# A minibinder interface with a family 28 glycosyl transferase domain

The target is a glycosyl transferase family 28 C-terminal domain-containing protein from a Hydrogenedentes bacterium. The site spans its largely hydrophobic C-terminal helix, two neighbouring helices and loops rich in glycine and histidine. The binder has 63 residues in three helices. All structures and binding effects described here come from computation, not experiment.

Target sequence: MIYVTVGTMFLDFPRLINAMDDIARGSGERVVIQTGLGTTLPKHCEHFDFKPREEVLAVQREARVVVCHAGIGCVSDALRMKRPLIVVPRLKRYNEHMNDHQMDLARAVAARGWGRVICDVAELAEACANPPAAHETYTPASAPLIDELREIVSSLAHGKCL

Starting binder: MKELIEAIEKYKERLMEKLDVEGLEKVAVLGFIKFFEELLEEKDELTEKEIRKKIKEYRSFFD

Each mutant is built on and compared with the reference, the best design so far. Substitutions are always in the binder, and the partners they contact are target residues.

## The target's C-terminal helix and its surroundings

If the binder undergoes p.Tyr11Phe, p.Arg14Lys, p.Ala28Gly and p.Phe35Tyr, its complex is predicted to form much less readily. In the reference, Tyr11 lies against Ile152, Leu156 and Leu162, Arg14 pairs with Glu148, and Phe35 meets His101. The mutant cannot be placed reliably. Glycine may loosen helix 2 at Ala28, which only grazes the target.

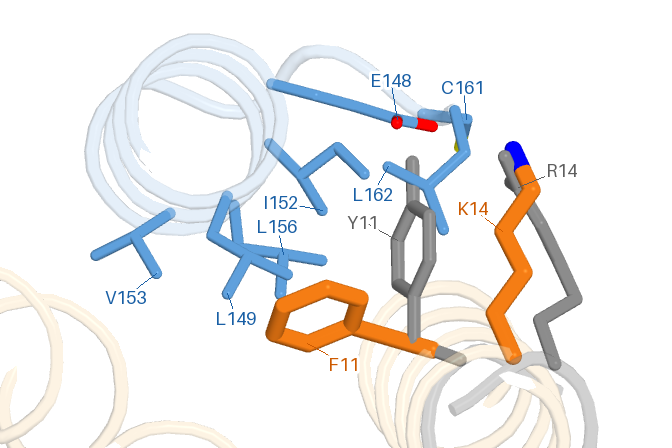
Substitutions p.Tyr11Phe and p.Arg14Lys near target Glu148, Ile152 and Leu156, with old side chains gray, new ones orange and target residues blue. Each close-up shows one of several predicted models, with close polar atoms joined by dashes; the text goes by what most predictions agree on, which may be fewer bonds.

The modelled interaction with the p.Leu4Asn, p.Ala7Lys, p.Arg52Phe, p.Lys54Tyr mutant suffers. Ala7 originally touches Cys161, Lys54 rests against Met98, and Arg52 hydrogen-bonds to the Leu156 backbone. A phenylalanine side chain cannot supply that bond, but the mutant's position is too uncertain to establish a cause.

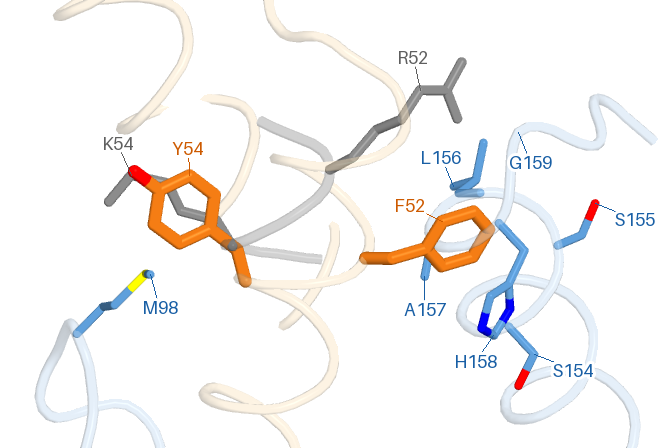
Substitutions p.Arg52Phe and p.Lys54Tyr, overlaid on the earlier pose, near target Met98, Leu156 and Gly159.

As a result of p.Arg14Leu, p.Lys56Pro and p.Phe61Leu, much predicted affinity is lost. No dependable arrangement emerges. Leucine cannot keep the Arg14 salt bridge to Glu148. Proline, replacing a lysine beside target Phe10, may distort helix 3 ahead of the backbone bond from position 61 to Ile72.

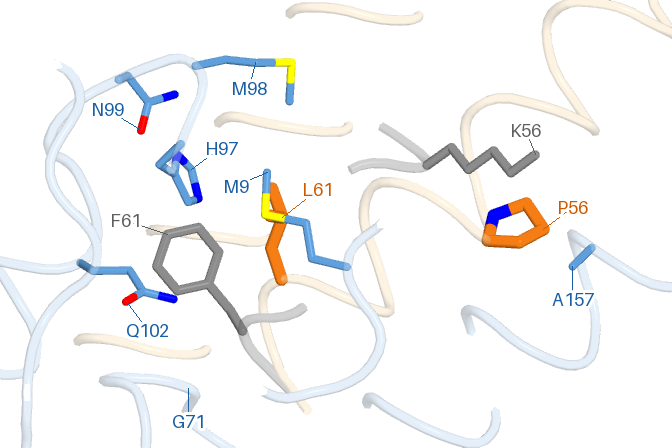
Substitutions p.Phe61Leu and p.Lys56Pro near target Met9, His97 and Met98.

With p.Leu24Phe, p.Phe36Asp and p.Lys56Val, the complex is expected to form far less readily. Leu24 fits among Val75, Ser76, Trp114 and Tyr138, where a ring may be too bulky, and aspartate puts a charge where Phe36 covers Leu156. Both explanations are tentative because the mutant has no well-defined placement.

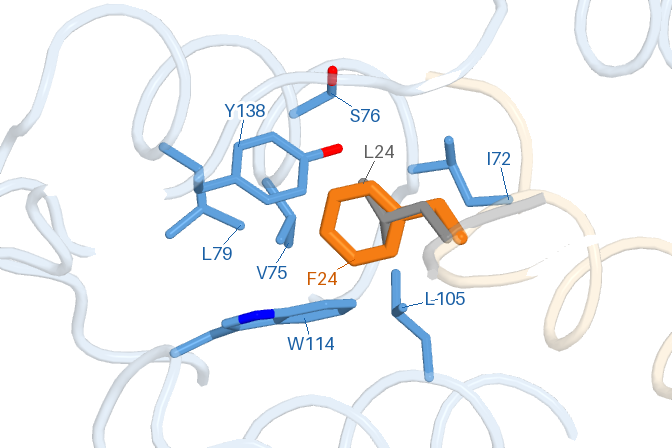
Substitution p.Leu24Phe among target Val75, Ser76, Trp114 and Tyr138.

## The binder's third helix

The predicted interaction with the p.Lys54Arg, p.Lys56Glu, p.Phe62Leu mutant benefits. Arg54 retains the Met98 contact, while Glu56 only brushes target Phe10. Phe62 touches Ile72, Leu149, Arg150 and Val153. Leu62 keeps Leu149 and Arg150 and adds a backbone hydrogen bond to Gly73, so the smaller side chain may let the main chain settle closer. No substitution is tested alone, and all three enter the reference.

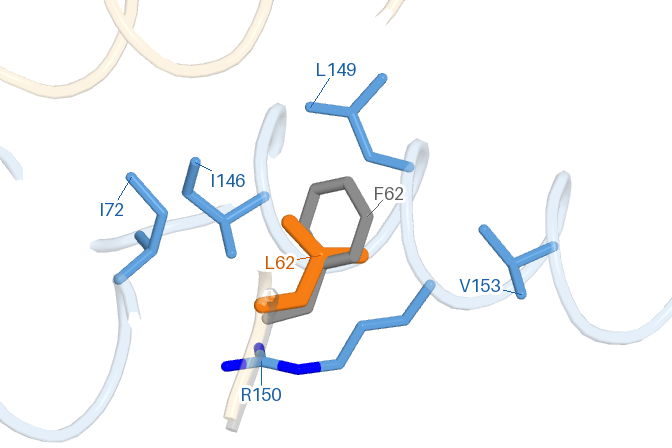
Substitution p.Phe62Leu near target Ile72, Leu149, Arg150 and Val153.

Following p.Lys10Phe, p.Lys53Arg, p.Ile55Val and p.Phe61Leu, predicted affinity is gained. Binder Phe10 reaches Leu162, adding a hydrophobic contact where lysine has no steady partner. Val55 still meets Val153, Leu156 and Ala157, Leu61 preserves both the packing and the backbone bond with Ile72, and Arg53 has no lasting contact. All four are carried forward. The earlier loss with p.Phe61Leu therefore probably reflects its companions or its context.

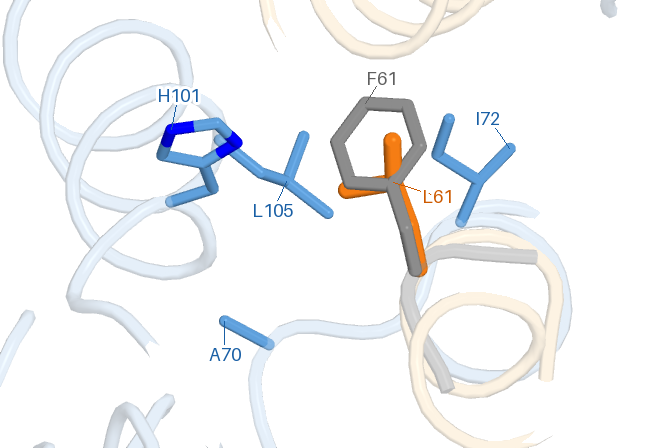
Substitution p.Phe61Leu near target Ile72, His101 and Leu105.

## The surface around target Leu145 and Ile72

If the binder takes on p.Glu25Tyr, p.Lys34Glu and p.Leu61Asp, the modelled complex forms much less readily. Glu34 replaces a salt bridge to Asp104 with likely repulsion. Asp61 gains hydrogen bonds to His97 and Gln102 but gives up hydrophobic packing against Ile72. Tyr25 keeps Leu145 while trading Ile146 for Ala141 and Ser142.

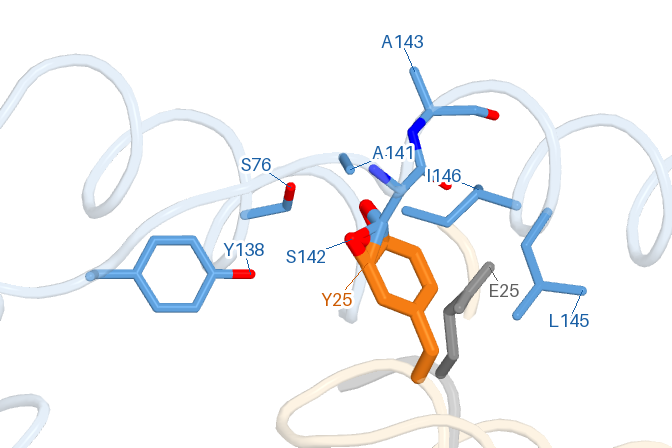
Substitution p.Glu25Tyr near target Ala141, Ser142, Leu145 and Ile146.

The computed interaction with the p.Glu25Gln, p.Arg53Tyr, p.Glu57Asp mutant suffers greatly. Gln25 adds bonds to the target backbone, and Tyr53 reaches target Phe10 and Met98. However, Asp57 loses both target Leu11 and the hydrogen bond to the Met98 backbone, plausibly because it is one carbon shorter. Binder Phe35 and Tyr58 also leave Met98.

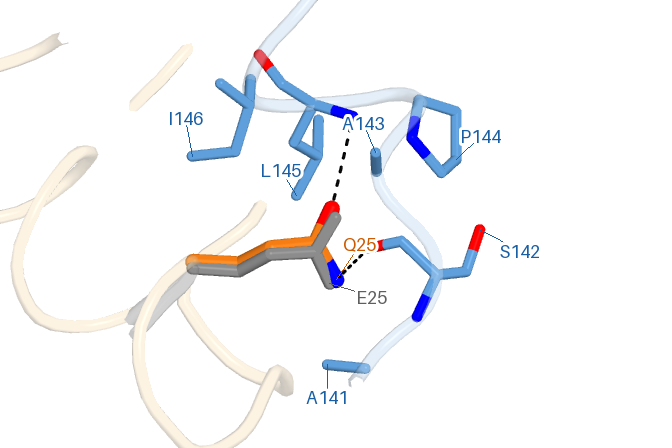
Substitution p.Glu25Gln near target Ser142, Ala143, Leu145 and Ile146.

As a result of p.Phe10Ile, p.Tyr58Arg, p.Leu61Met and p.Leu62Phe, predicted affinity falls steeply. Ile10 and Met61 keep their predecessors' contacts. Arg58 holds His101 but loses His97 and Met98, which the tyrosine ring covers. Phe62 touches more of the hydrophobic surface yet lacks the backbone bonds to Gly73 and Arg150.

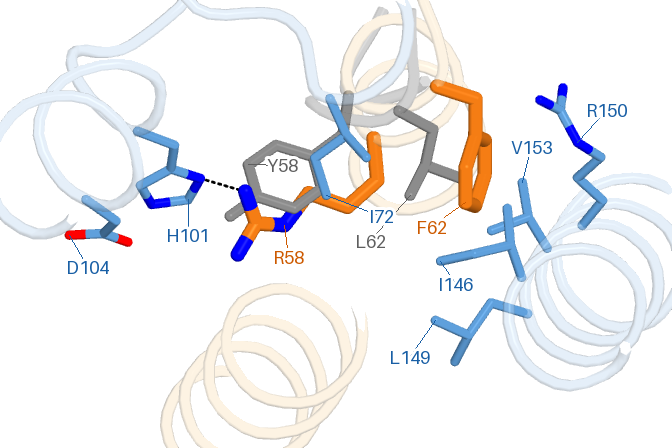
Substitutions p.Leu62Phe and p.Tyr58Arg near target His101, Leu149 and Arg150.

With p.Glu3Gln, p.Gly23Asp and p.Leu62Trp, the complex is predicted to form less readily. Gln3 gains Cys161, Asp23 pairs with Arg112, and Trp62 adds Ile72, Ile146 and Val153. Against these gains, the Gly73 backbone bond and the Lys18 salt bridge to Glu148 disappear. Extra bulk at position 62 again appears to come at the expense of backbone pairing.

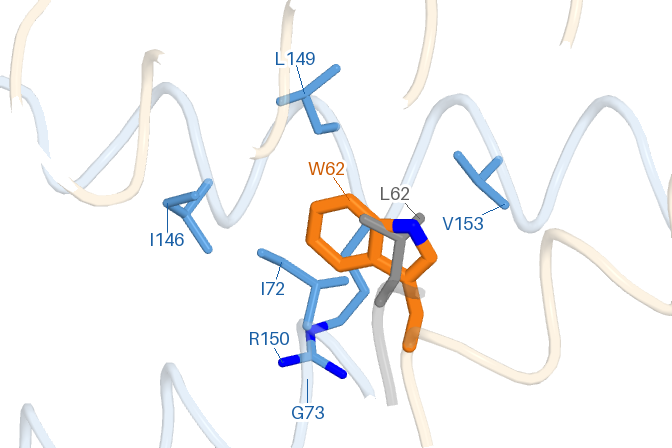
Substitution p.Leu62Trp near target Ile72, Gly73, Ile146 and Arg150.

The expected interaction with the p.Ala7Asp, p.Phe10Ile, p.Glu25Asp mutant suffers. Neither Asp7 nor Ile10 maintains contact with Leu162, so helix 1 probably holds the target's tail less well. Asp25 exchanges Ile146 for Ala141 and Ser142, much as tyrosine does.

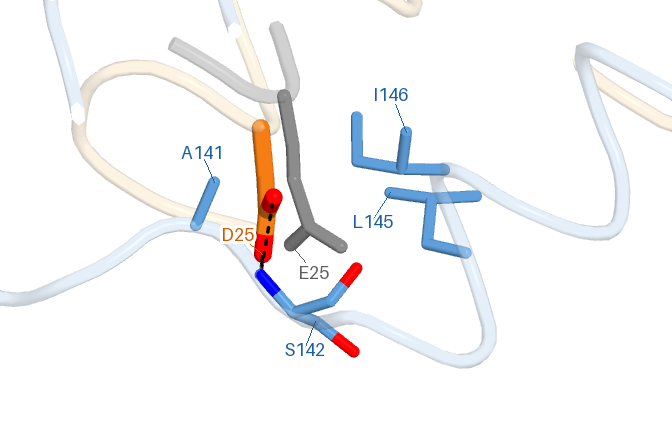
Substitution p.Glu25Asp near target Ala141, Ser142, Leu145 and Ile146.

After p.Glu3Ile, p.Glu25Met and p.Arg54Phe, a large amount of predicted affinity is lost. These replace charged residues beside Cys161, Leu145 and Met98, respectively, with hydrophobic ones. The mutant has no trustworthy pose, and the original contacts do not explain why.

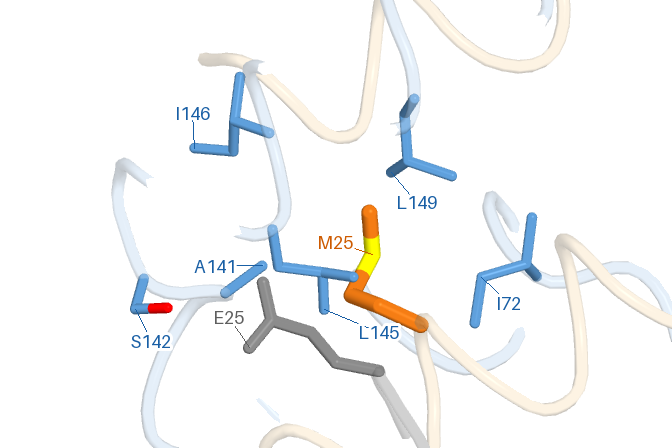
Substitution p.Glu25Met near target Ser142, Leu145 and Ile146.

## The target's His97 loop and C-terminal tail

If the binder undergoes p.Leu15Phe, p.Lys18Glu and p.Tyr58Arg, its complex is expected to form far less readily. The resulting placement is unreliable. Glu18 would face Glu148 with like charge instead of forming a salt bridge. Phe15 enlarges a residue already against Leu149, and Arg58 removes the ring that spans His97, Met98 and His101.

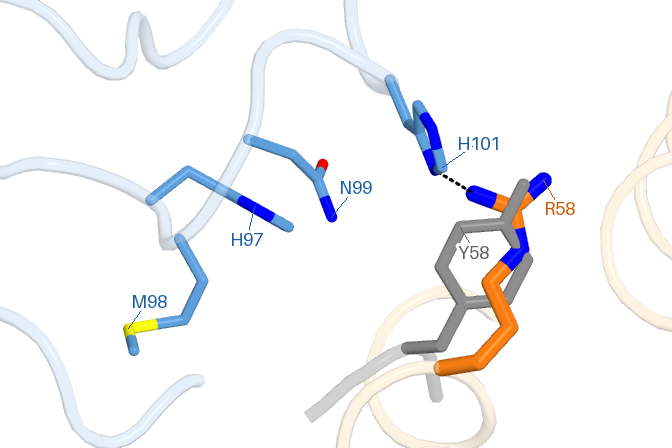
Substitution p.Tyr58Arg near target His97, Met98 and His101.

The predicted interaction with the p.Ala7Met, p.Ser60Gln, p.Asp63Asn mutant suffers severely. In the reference, Ser60 bonds to His97, while Asp63 bonds to Thr8 and to the backbone of Thr8, Gly73 and Cys74. Lengthening the serine or neutralizing the aspartate may upset this network, and methionine may crowd Leu162. The mutant's geometry is too uncertain to decide.

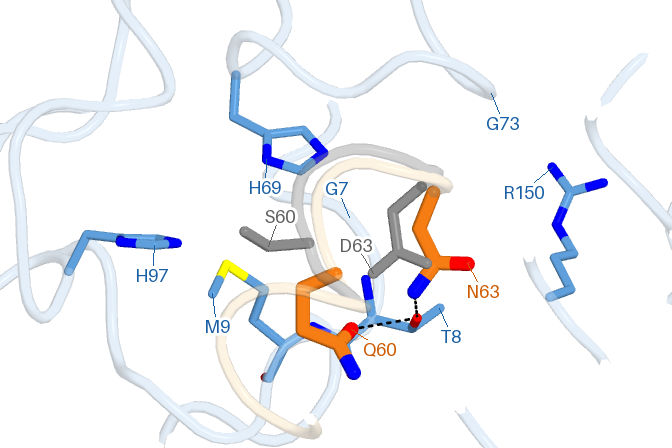
Substitutions p.Asp63Asn and p.Ser60Gln near target Thr8, His69, Gly73 and His97.

As a result of p.Glu3Leu, p.Ala7Glu and p.Arg53Glu, computed affinity drops sharply. Leu3 and Glu53 have no steady partners, and Glu7 loses Leu162. Helix 3 also gives up the Glu57 bond to Met98 and the Tyr58 contact with His97. Placing another acid near Glu56 and Glu57 of the binder may disturb that helix.

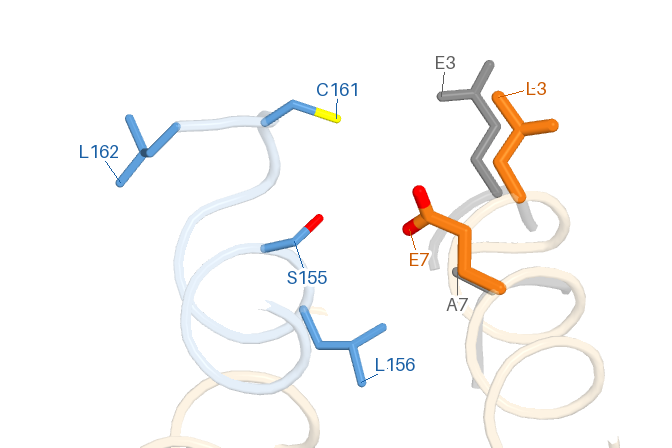
Substitutions p.Ala7Glu and p.Glu3Leu near target Leu156, Cys161 and Leu162.

With p.Tyr11Phe, p.Tyr58Arg and p.Leu61Ile, the modelled complex forms much less readily. Phe11 keeps Ile152 and Leu156. Ile61 retains its backbone bond to Ile72, but its side chain now meets His101 and Gln102. Arg58 again loses His97 and Met98, and this recurrence suggests that the ring matters.

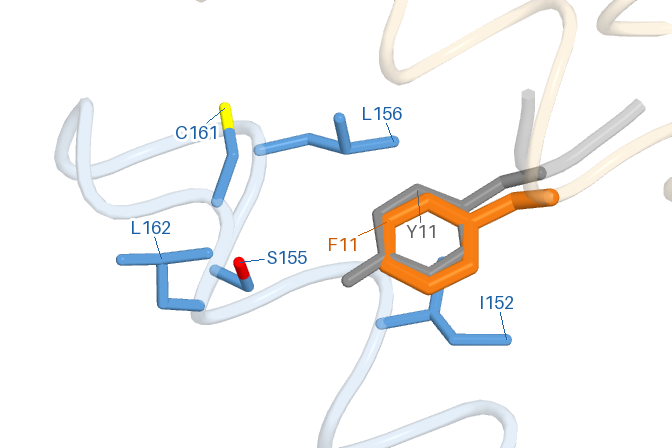
Substitution p.Tyr11Phe near target Ile152, Leu156 and Leu162.

The predicted interaction with the p.Phe36Leu, p.Ser60Ala, p.Leu62Phe mutant suffers. Leu36 scarcely reaches Leu156, and Ala60 exchanges the His97 hydrogen bond for contact with Met9. Phe62 keeps its bond to Arg150 but, like each aromatic residue at this position, lacks the one to Gly73.

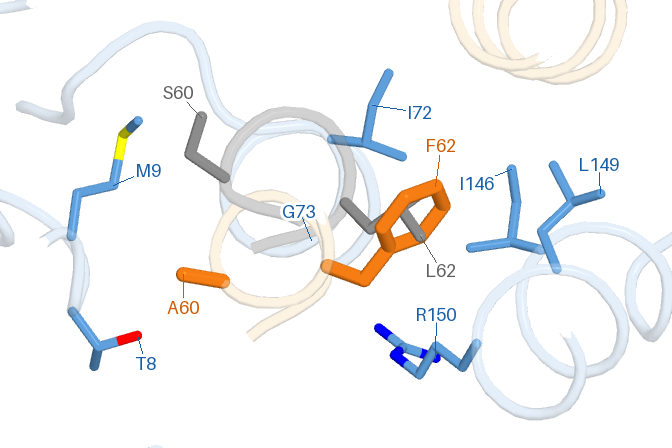
Substitutions p.Leu62Phe and p.Ser60Ala near target Met9, Ile72, Gly73 and Arg150.

Following p.Lys18Asn, p.Arg53Tyr and p.Ser60Asn, much of the expected affinity is lost. Asn18 touches Leu145 but cannot form the Glu148 salt bridge, and binder Tyr53 finds no steady partner. Asn60 loses His97 and only grazes target Arg53. The two missing polar links are plausible causes.

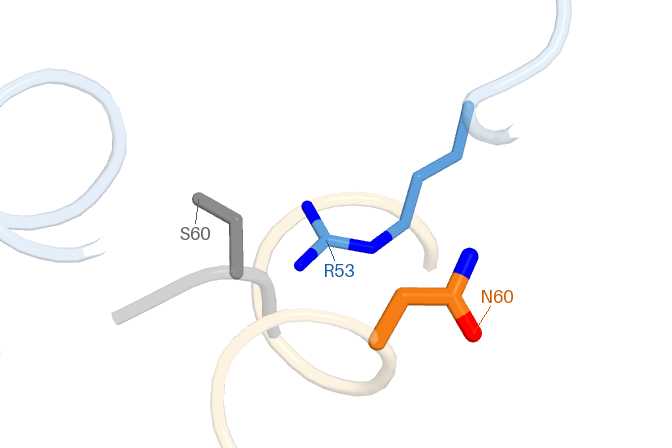
Substitution p.Ser60Asn near target Arg53, with the earlier binder overlaid on the new pose.

## The complete interface

The best design carries p.Lys10Phe, p.Lys53Arg, p.Lys54Arg, p.Ile55Val, p.Lys56Glu, p.Phe61Leu and p.Phe62Leu. It is predicted to bind far better than the starting binder, and its interface is modelled with confidence.

Final binder: MKELIEAIEFYKERLMEKLDVEGLEKVAVLGFIKFFEELLEEKDELTEKEIRRRVEEYRSLLD

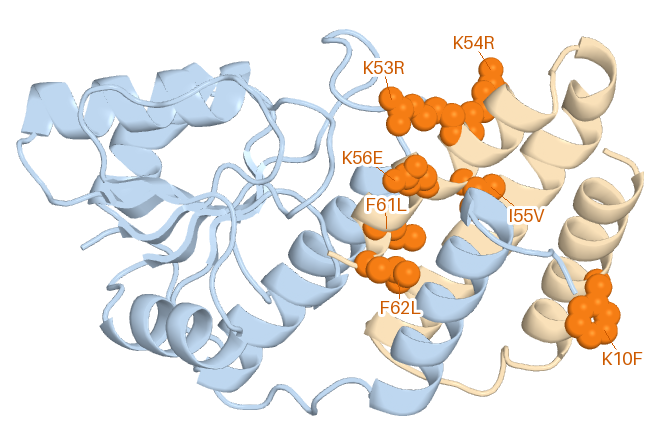
The final complex, with the target pale blue, the binder pale orange and side chains that differ from the start as orange spheres.

Because every mutant combines substitutions, preferences at single positions are inferences. The predictions favor a hydrophobic face along the target's C-terminal helix and tail, supplied by binder Phe10, Tyr11, Leu15, Phe32, Phe36 and Val55, with a small alanine at position 7. Binder Leu24 fills the patch beside target Trp114, and Glu25 lies against target Leu145 and Ile146.

At the binder's C terminus, they favor leucines at positions 61 and 62, which combine packing with backbone bonds to target Ile72 and Gly73. Ser60 and Asp63 provide compact polar groups for target His97 and Thr8. The target's Met98 region suits a long acid at binder position 57 and a tyrosine ring at 58, while target Glu148 and Asp104 suit lysines at 18 and 34.

The predictions argue against acids facing those two target carboxylates, charge on the hydrophobic face, aromatic bulk at 62, arginine at 58, and proline or glycine within the helices. Added contacts are not enough when they come with the loss of backbone bonds or salt bridges.